Target, a DUF4844 domain-containing protein: MKKLFIIILLFAAGISNKTFAQGDNAQARQQLHSFKIKAKLNPETGEVNYRGLSKPELQPKLNSLLNVVADDFIKISGDGVSSDKFEDYVRIGLTRFGPYYADLDLEDKKRICAYFTELMEDVNLESPDAILTNWINGYDPAVK

Starting binder: SLRRILMRLLAQLRVLLMEAFRMEESPNFDEEEYKEVKLMIKDTEWAIDYVIHQMDEEEEEENQ

All structures and outcomes here are computed predictions, not measurements, and real binding may differ.

## Step 1: position 4

The swap is R4→K in the binder's first helix, where arginine has no lasting contact with the target. The calculation favors it over the starting design. Lysine finds no steady partner either, and binder E59 loses a salt bridge to target K18, so the contacts do not explain the gain. This variant becomes the baseline.

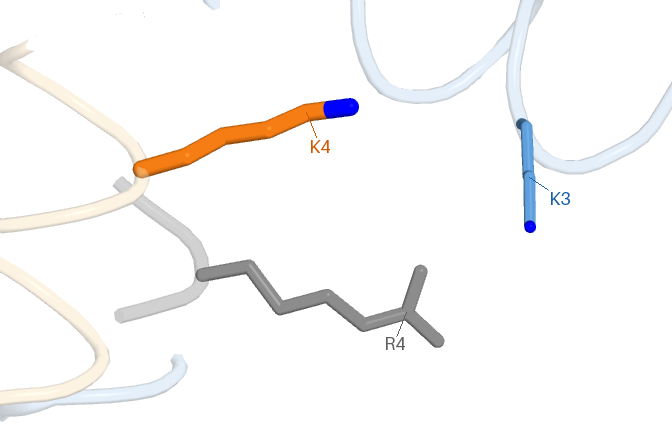
R4→K with target K3, showing the old side chain in gray, the new one in orange and the target in blue. The close-ups each come from a single predicted structure, whose polar contacts are dashed; the discussion ignores those that don't recur across predictions.

## Step 2: positions 10, 17 and 48

L10→R and L17→F in helix 1 accompany I48→Q in helix 2. L10 rests against target I92 and A142, L17 against T95, R96 and P99, and I48 against I92. The variant is predicted to bind far worse and is dropped. It has no reliable placement on the target. Polar groups beside target I92 are a plausible cause, as is crowding by the new ring.

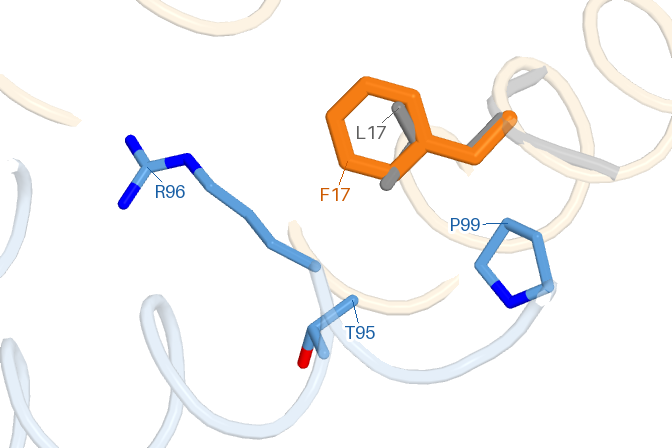
L17→F overlaid on the baseline pose, with target T95, R96 and P99.

## Step 3: positions 21, 45 and 59

This step combines F21→M, E45→D and E59→F. F21, in helix 1, covers target P99 and Y100. In helix 2, E45 forms a salt bridge with target R96, and E59 grazes target S82. The calculation strongly disfavors the set, and the baseline stays. No convincing complex emerges. Losing the ring or shortening the acid may matter, but their effects cannot be separated.

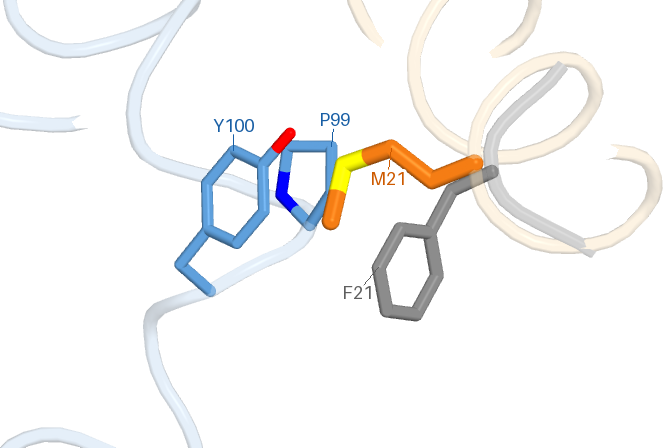
F21→M overlaid on the baseline pose, with target P99 and Y100.

## Step 4: positions 17, 21 and 45

L17→G, F21→A and E45→M replace residues that together contact target T95, R96, P99 and Y100. Predicted binding is much worse, so none is kept. The binder's position becomes uncertain, probably because the swaps remove both nonpolar bulk and a charge pair from one region. Glycine may also loosen the helix.

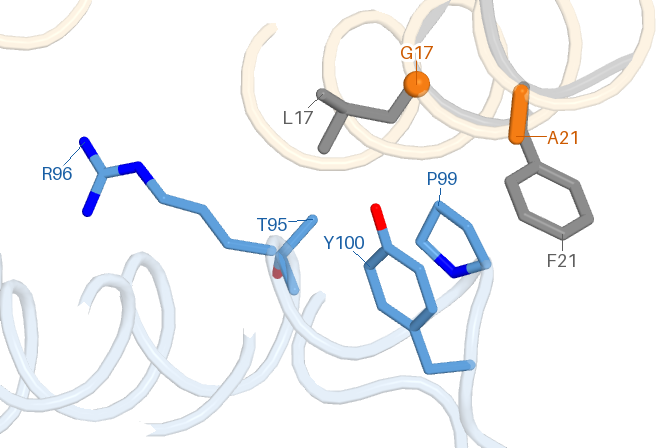
L17→G and F21→A on the baseline pose, with target T95, R96, P99 and Y100.

## Step 5: position 56

D56→E lengthens a helix 2 acid that lies against target K85 and pairs with its charge. The calculation has no real preference, and the baseline keeps D56. The binder shifts, but glutamate preserves both the packing and the salt bridge. The flexible lysine can apparently meet an acid of either length.

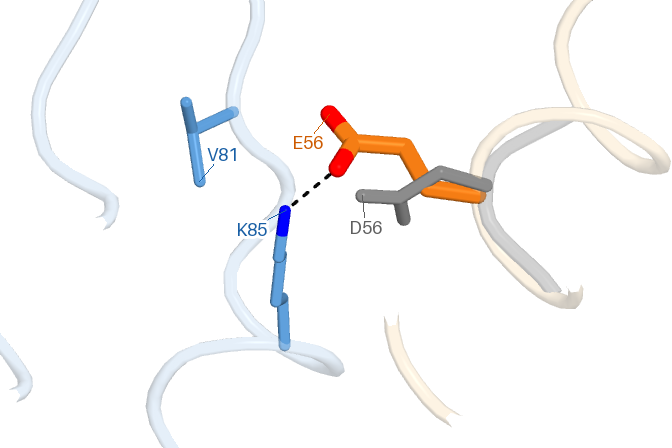
D56→E with target V81 and K85.

## Step 6: positions 7, 21 and 52

The swaps are M7→V, F21→Q and I52→K. In helix 1, M7 touches target A142 and F21 touches target P99 and Y100. I52, in helix 2, sits among target K85, D88 and Y89. The combination is heavily disfavored by the calculation and is discarded. No dependable pose remains. Turning two nonpolar contacts polar is a likely cost, and the new lysine may repel target K85.

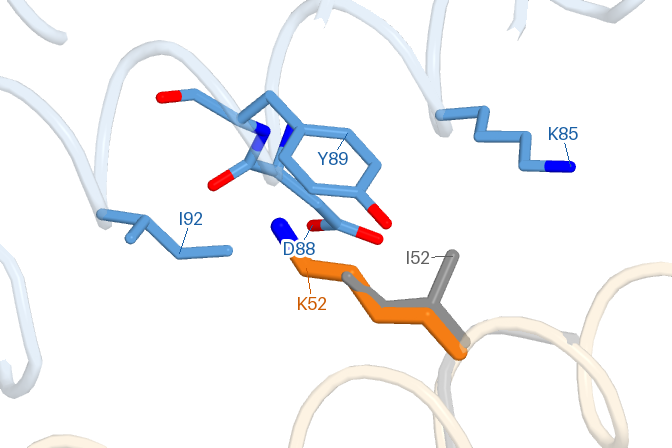
I52→K on the baseline pose, with target K85, D88, Y89 and I92.

## Step 7: position 13

L13→A shortens a helix 1 side chain that leans on target T95. This swap alone is predicted to make binding far worse, so L13 stays. The model can no longer place the binder with confidence. Since alanine suits helices well, the likely problem is lost packing: this position seems to need a substantial side chain.

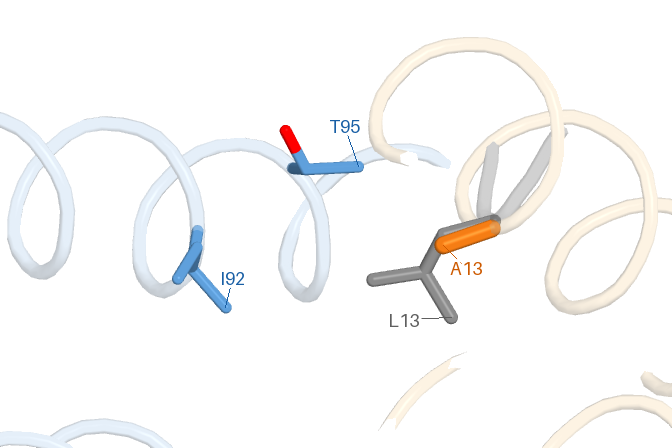
L13→A on the baseline pose, with target I92 and T95.

## Step 8: positions 6, 14 and 49

L6→I, R14→E and D49→Y come together. In helix 1, L6 contacts target D88 and R14 forms a salt bridge with target D140. D49, in helix 2, pairs with target K75 and hydrogen-bonds to target Y89. The calculation strongly disfavors the variant, leaving the baseline unchanged.

In a shifted pose, I6 only brushes D88, and E14 puts a negative charge near D140. Y49 hydrogen-bonds to target D72 and R96 and lies against D72, Y89 and I92. These new contacts apparently cannot offset the repulsion and lost salt bridges.

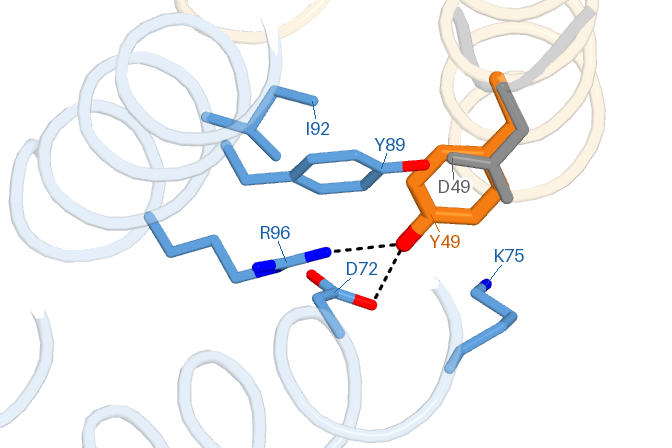
D49→Y with target D72, K75, Y89, I92 and R96, the old binder overlaid on the new pose.

## Step 9: position 6

L6→F puts a ring where leucine meets target D88. The variant is predicted to bind better and becomes the baseline. Phenylalanine keeps the D88 contact and also reaches target I92, while binder M7 gains packing against target R91 and binder L10 against target T95. The broader side chain probably fills space that leucine leaves open.

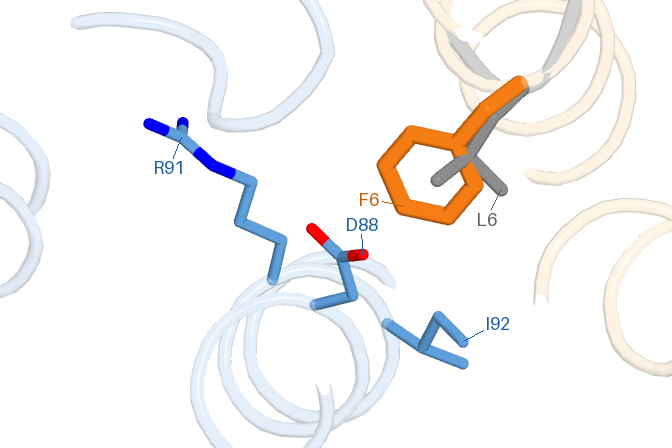
L6→F with target D88, R91 and I92.

## Step 10: positions 6, 45 and 48

Here F6→L joins E45→Q and I48→A. F6 contacts target D88 and I92, E45 pairs with target R96, and I48 also touches I92. Binding is predicted to be far worse, and the swaps are set aside. The bound arrangement is unresolved. Earlier baselines dock with L6, so suspicion falls mainly on the neutralized acid and the thinner cover over I92.

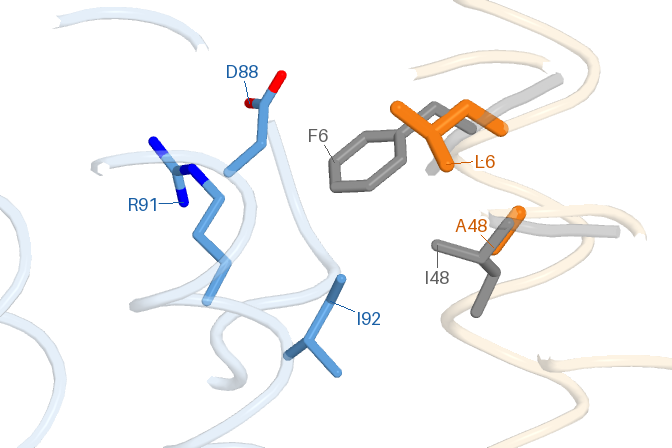
F6→L and I48→A on the baseline pose, with target D88, R91 and I92.

## Step 11: position 49

D49→N puts an amide in place of the acid that pairs with target K75 and both touches and hydrogen-bonds to target Y89. Predicted binding is about the same, and D49 remains. The pose shifts and the salt bridge goes, but asparagine keeps both interactions with Y89. This suggests that the charge is dispensable here.

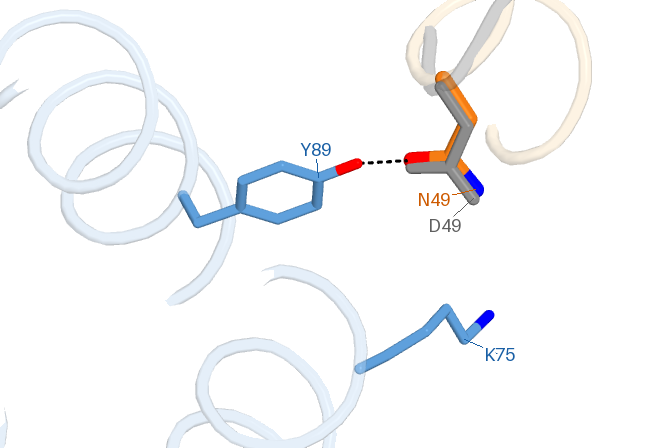
D49→N with target K75 and Y89.

## Step 12: position 45

E45→I replaces the binder's salt-bridge partner for target R96. The swap is sharply disfavored by the calculation and is not kept. There is no trustworthy pose to inspect. A branched, nonpolar side chain probably makes a poor neighbor for the arginine, though this step cannot distinguish lost charge from altered shape.

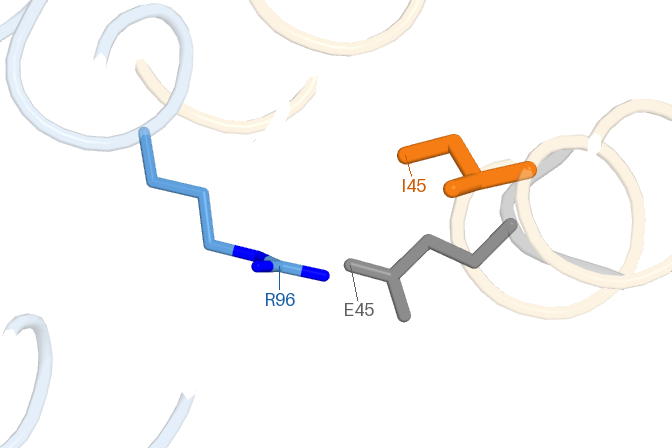
E45→I on the baseline pose, with target R96.

## Step 13: positions 6, 13 and 45

F6→Y, L13→M and E45→M alter the ring on target D88 and I92, the leucine on target T95, and the acid facing target R96. The design is predicted to bind much worse, so the baseline holds. Its docking is too uncertain to read. Step 12 suggests that replacing E45 could be enough to explain this, which leaves the other two swaps unjudged.

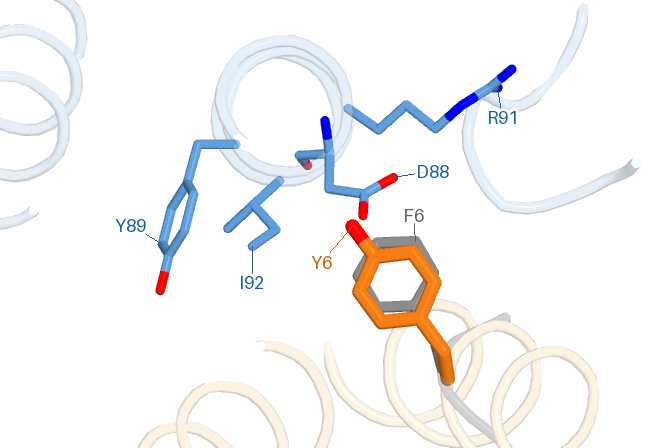
F6→Y on the baseline pose, with target D88, Y89, R91 and I92.

## Step 14: position 59

E59→K reverses a charge late in helix 2, where glutamate now sits near target D84, another acid. The calculation rates the two designs about equally, and E59 stays. Lysine does form a salt bridge with D84. A pair this near the binder's end may be too mobile and exposed to water to add much.

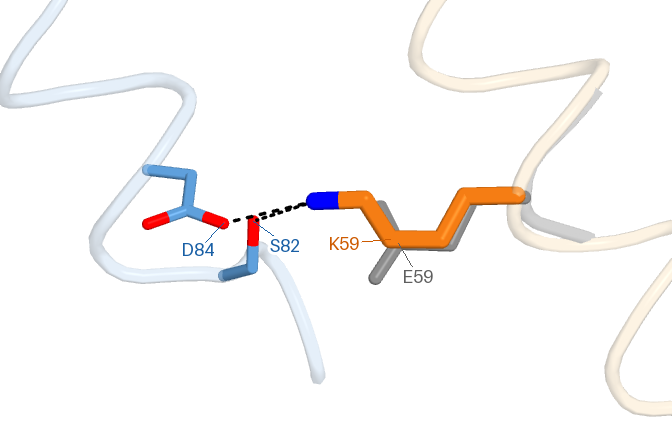
E59→K with target S82 and D84, the old binder overlaid on the new pose.

## Step 15: positions 7, 13 and 59

The swaps are M7→K, L13→Y and E59→R. M7 lies against target R91 and A142, L13 touches target T95, and E59 is near target D84. The calculation favors the set, and all three enter the baseline.

Y13 spans target T95 and R96 and hydrogen-bonds to R96, while binder E45 loses its salt bridge to that arginine. K7 only skims A142, and R59 makes slight contact with target S82. The tyrosine's wider reach is a plausible source of the gain, but no swap is isolated.

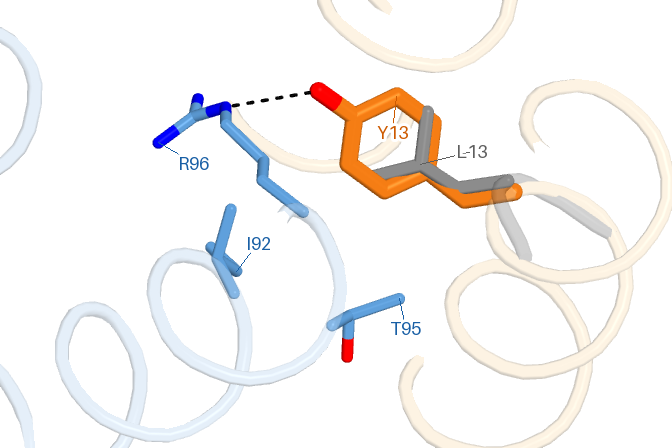
L13→Y with target I92, T95 and R96.

## Step 16: position 21

F21→H changes the ring lying on target P99 and Y100. Predicted binding hardly moves, and the baseline retains F21. Histidine contacts the same pair, although binder I52 loses its packing against target D88. A smaller, more polar ring seems adequate, perhaps because it still offers the proline a flat face.

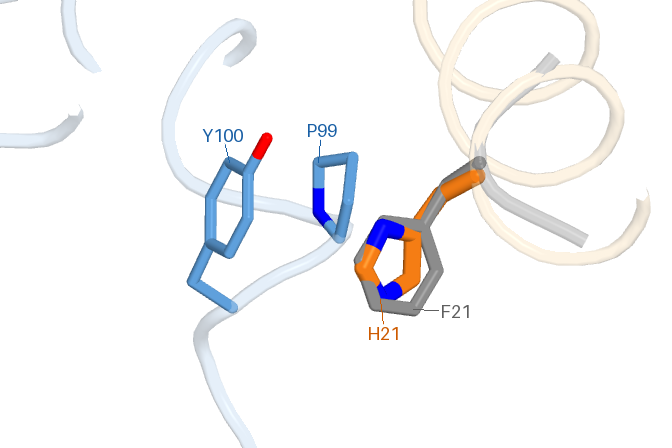
F21→H with target P99 and Y100.

## Step 17: positions 13, 55 and 59

Y13→F is combined with M55→I and R59→K. Y13 covers target T95 and R96 and hydrogen-bonds to the latter, while M55 and R59 in helix 2 lightly touch target D88 and S82, respectively. The calculation neither favors nor disfavors the variant, so it is not adopted.

F13 keeps the packing without the hydrogen bond, and I55 has no stable contact. K59 pairs with target D84, and binder E45 regains its bridge to R96. The ring may matter more than its hydroxyl, or these salt bridges may compensate.

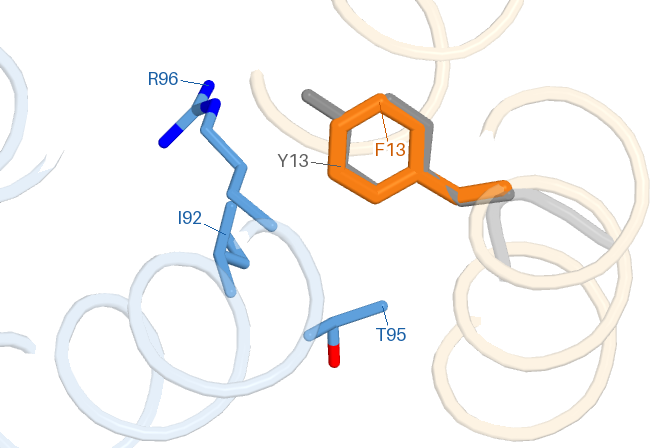
Y13→F with target I92, T95 and R96.

## Step 18: position 52

I52→V takes one carbon from the side chain nestled among target K85, D88 and Y89. The variant is predicted to bind about as well, and I52 is kept. Valine reaches the same residues, and binder R59 gains packing and a salt bridge with target D84. The site appears to tolerate a slightly smaller nonpolar group.

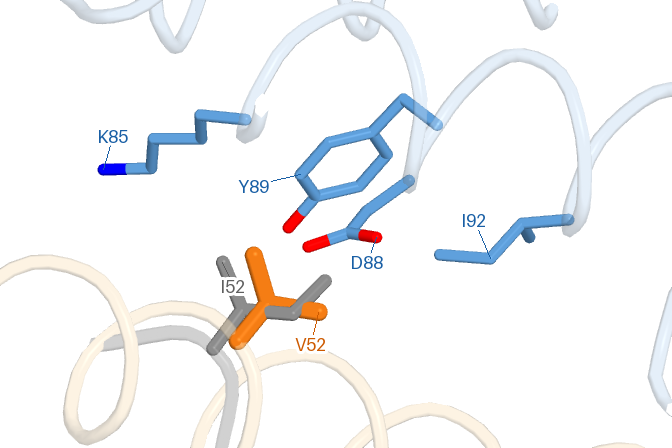
I52→V with target K85, D88, Y89 and I92.

## The resulting design

The best design overall comes from step 15: SLRKIFKRLLAQYRVLLMEAFRMEESPNFDEEEYKEVKLMIKDTEWAIDYVIHQMDEEREEENQ

It carries R4→K, L6→F, M7→K, L13→Y and E59→R. It is predicted to bind far better than the start, with a confidently modelled interface.

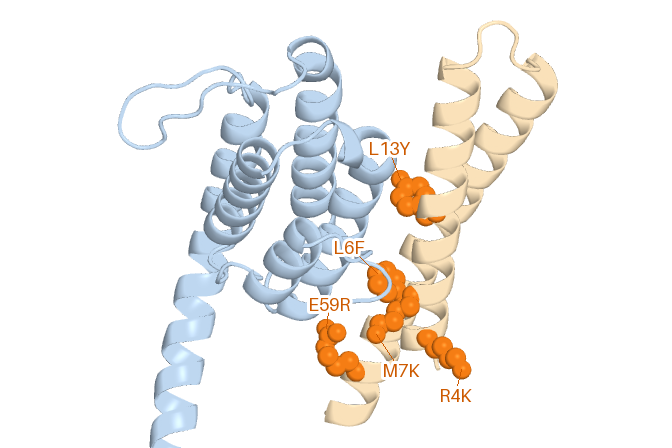
The whole final complex, with the target in pale blue, the binder in pale orange and side chains that differ from the start as orange spheres.

## What this target wants

The predictions favor a largely nonpolar face spread across both binder helices. Binder F6, L10 and I48 gather around target I92, while binder I52, or a valine there, fits among target K85, D88 and Y89. Binder L17, M18 and F21 meet target P99. Rings suit several positions: phenylalanine is preferred to leucine at 6, tyrosine or phenylalanine serves at 13, and phenylalanine or histidine at 21.

Around this face, the favored design pairs binder R3 with target D88, R14 with target D140, and D56 with target K85. Either acid serves at binder position 56, and aspartate or asparagine at 49 can hydrogen-bond to target Y89. Glutamate is best retained at 45: every variant replacing it is strongly disfavored, even though its salt bridge is absent from the final model. Reversing the charge at 59 alone makes little predicted difference.

The calculations argue most directly against alanine at 13 and isoleucine at 45. Combined swaps also caution, less certainly, against greatly shrinking the nonpolar contacts, putting charges among them, or placing an acid opposite target D140.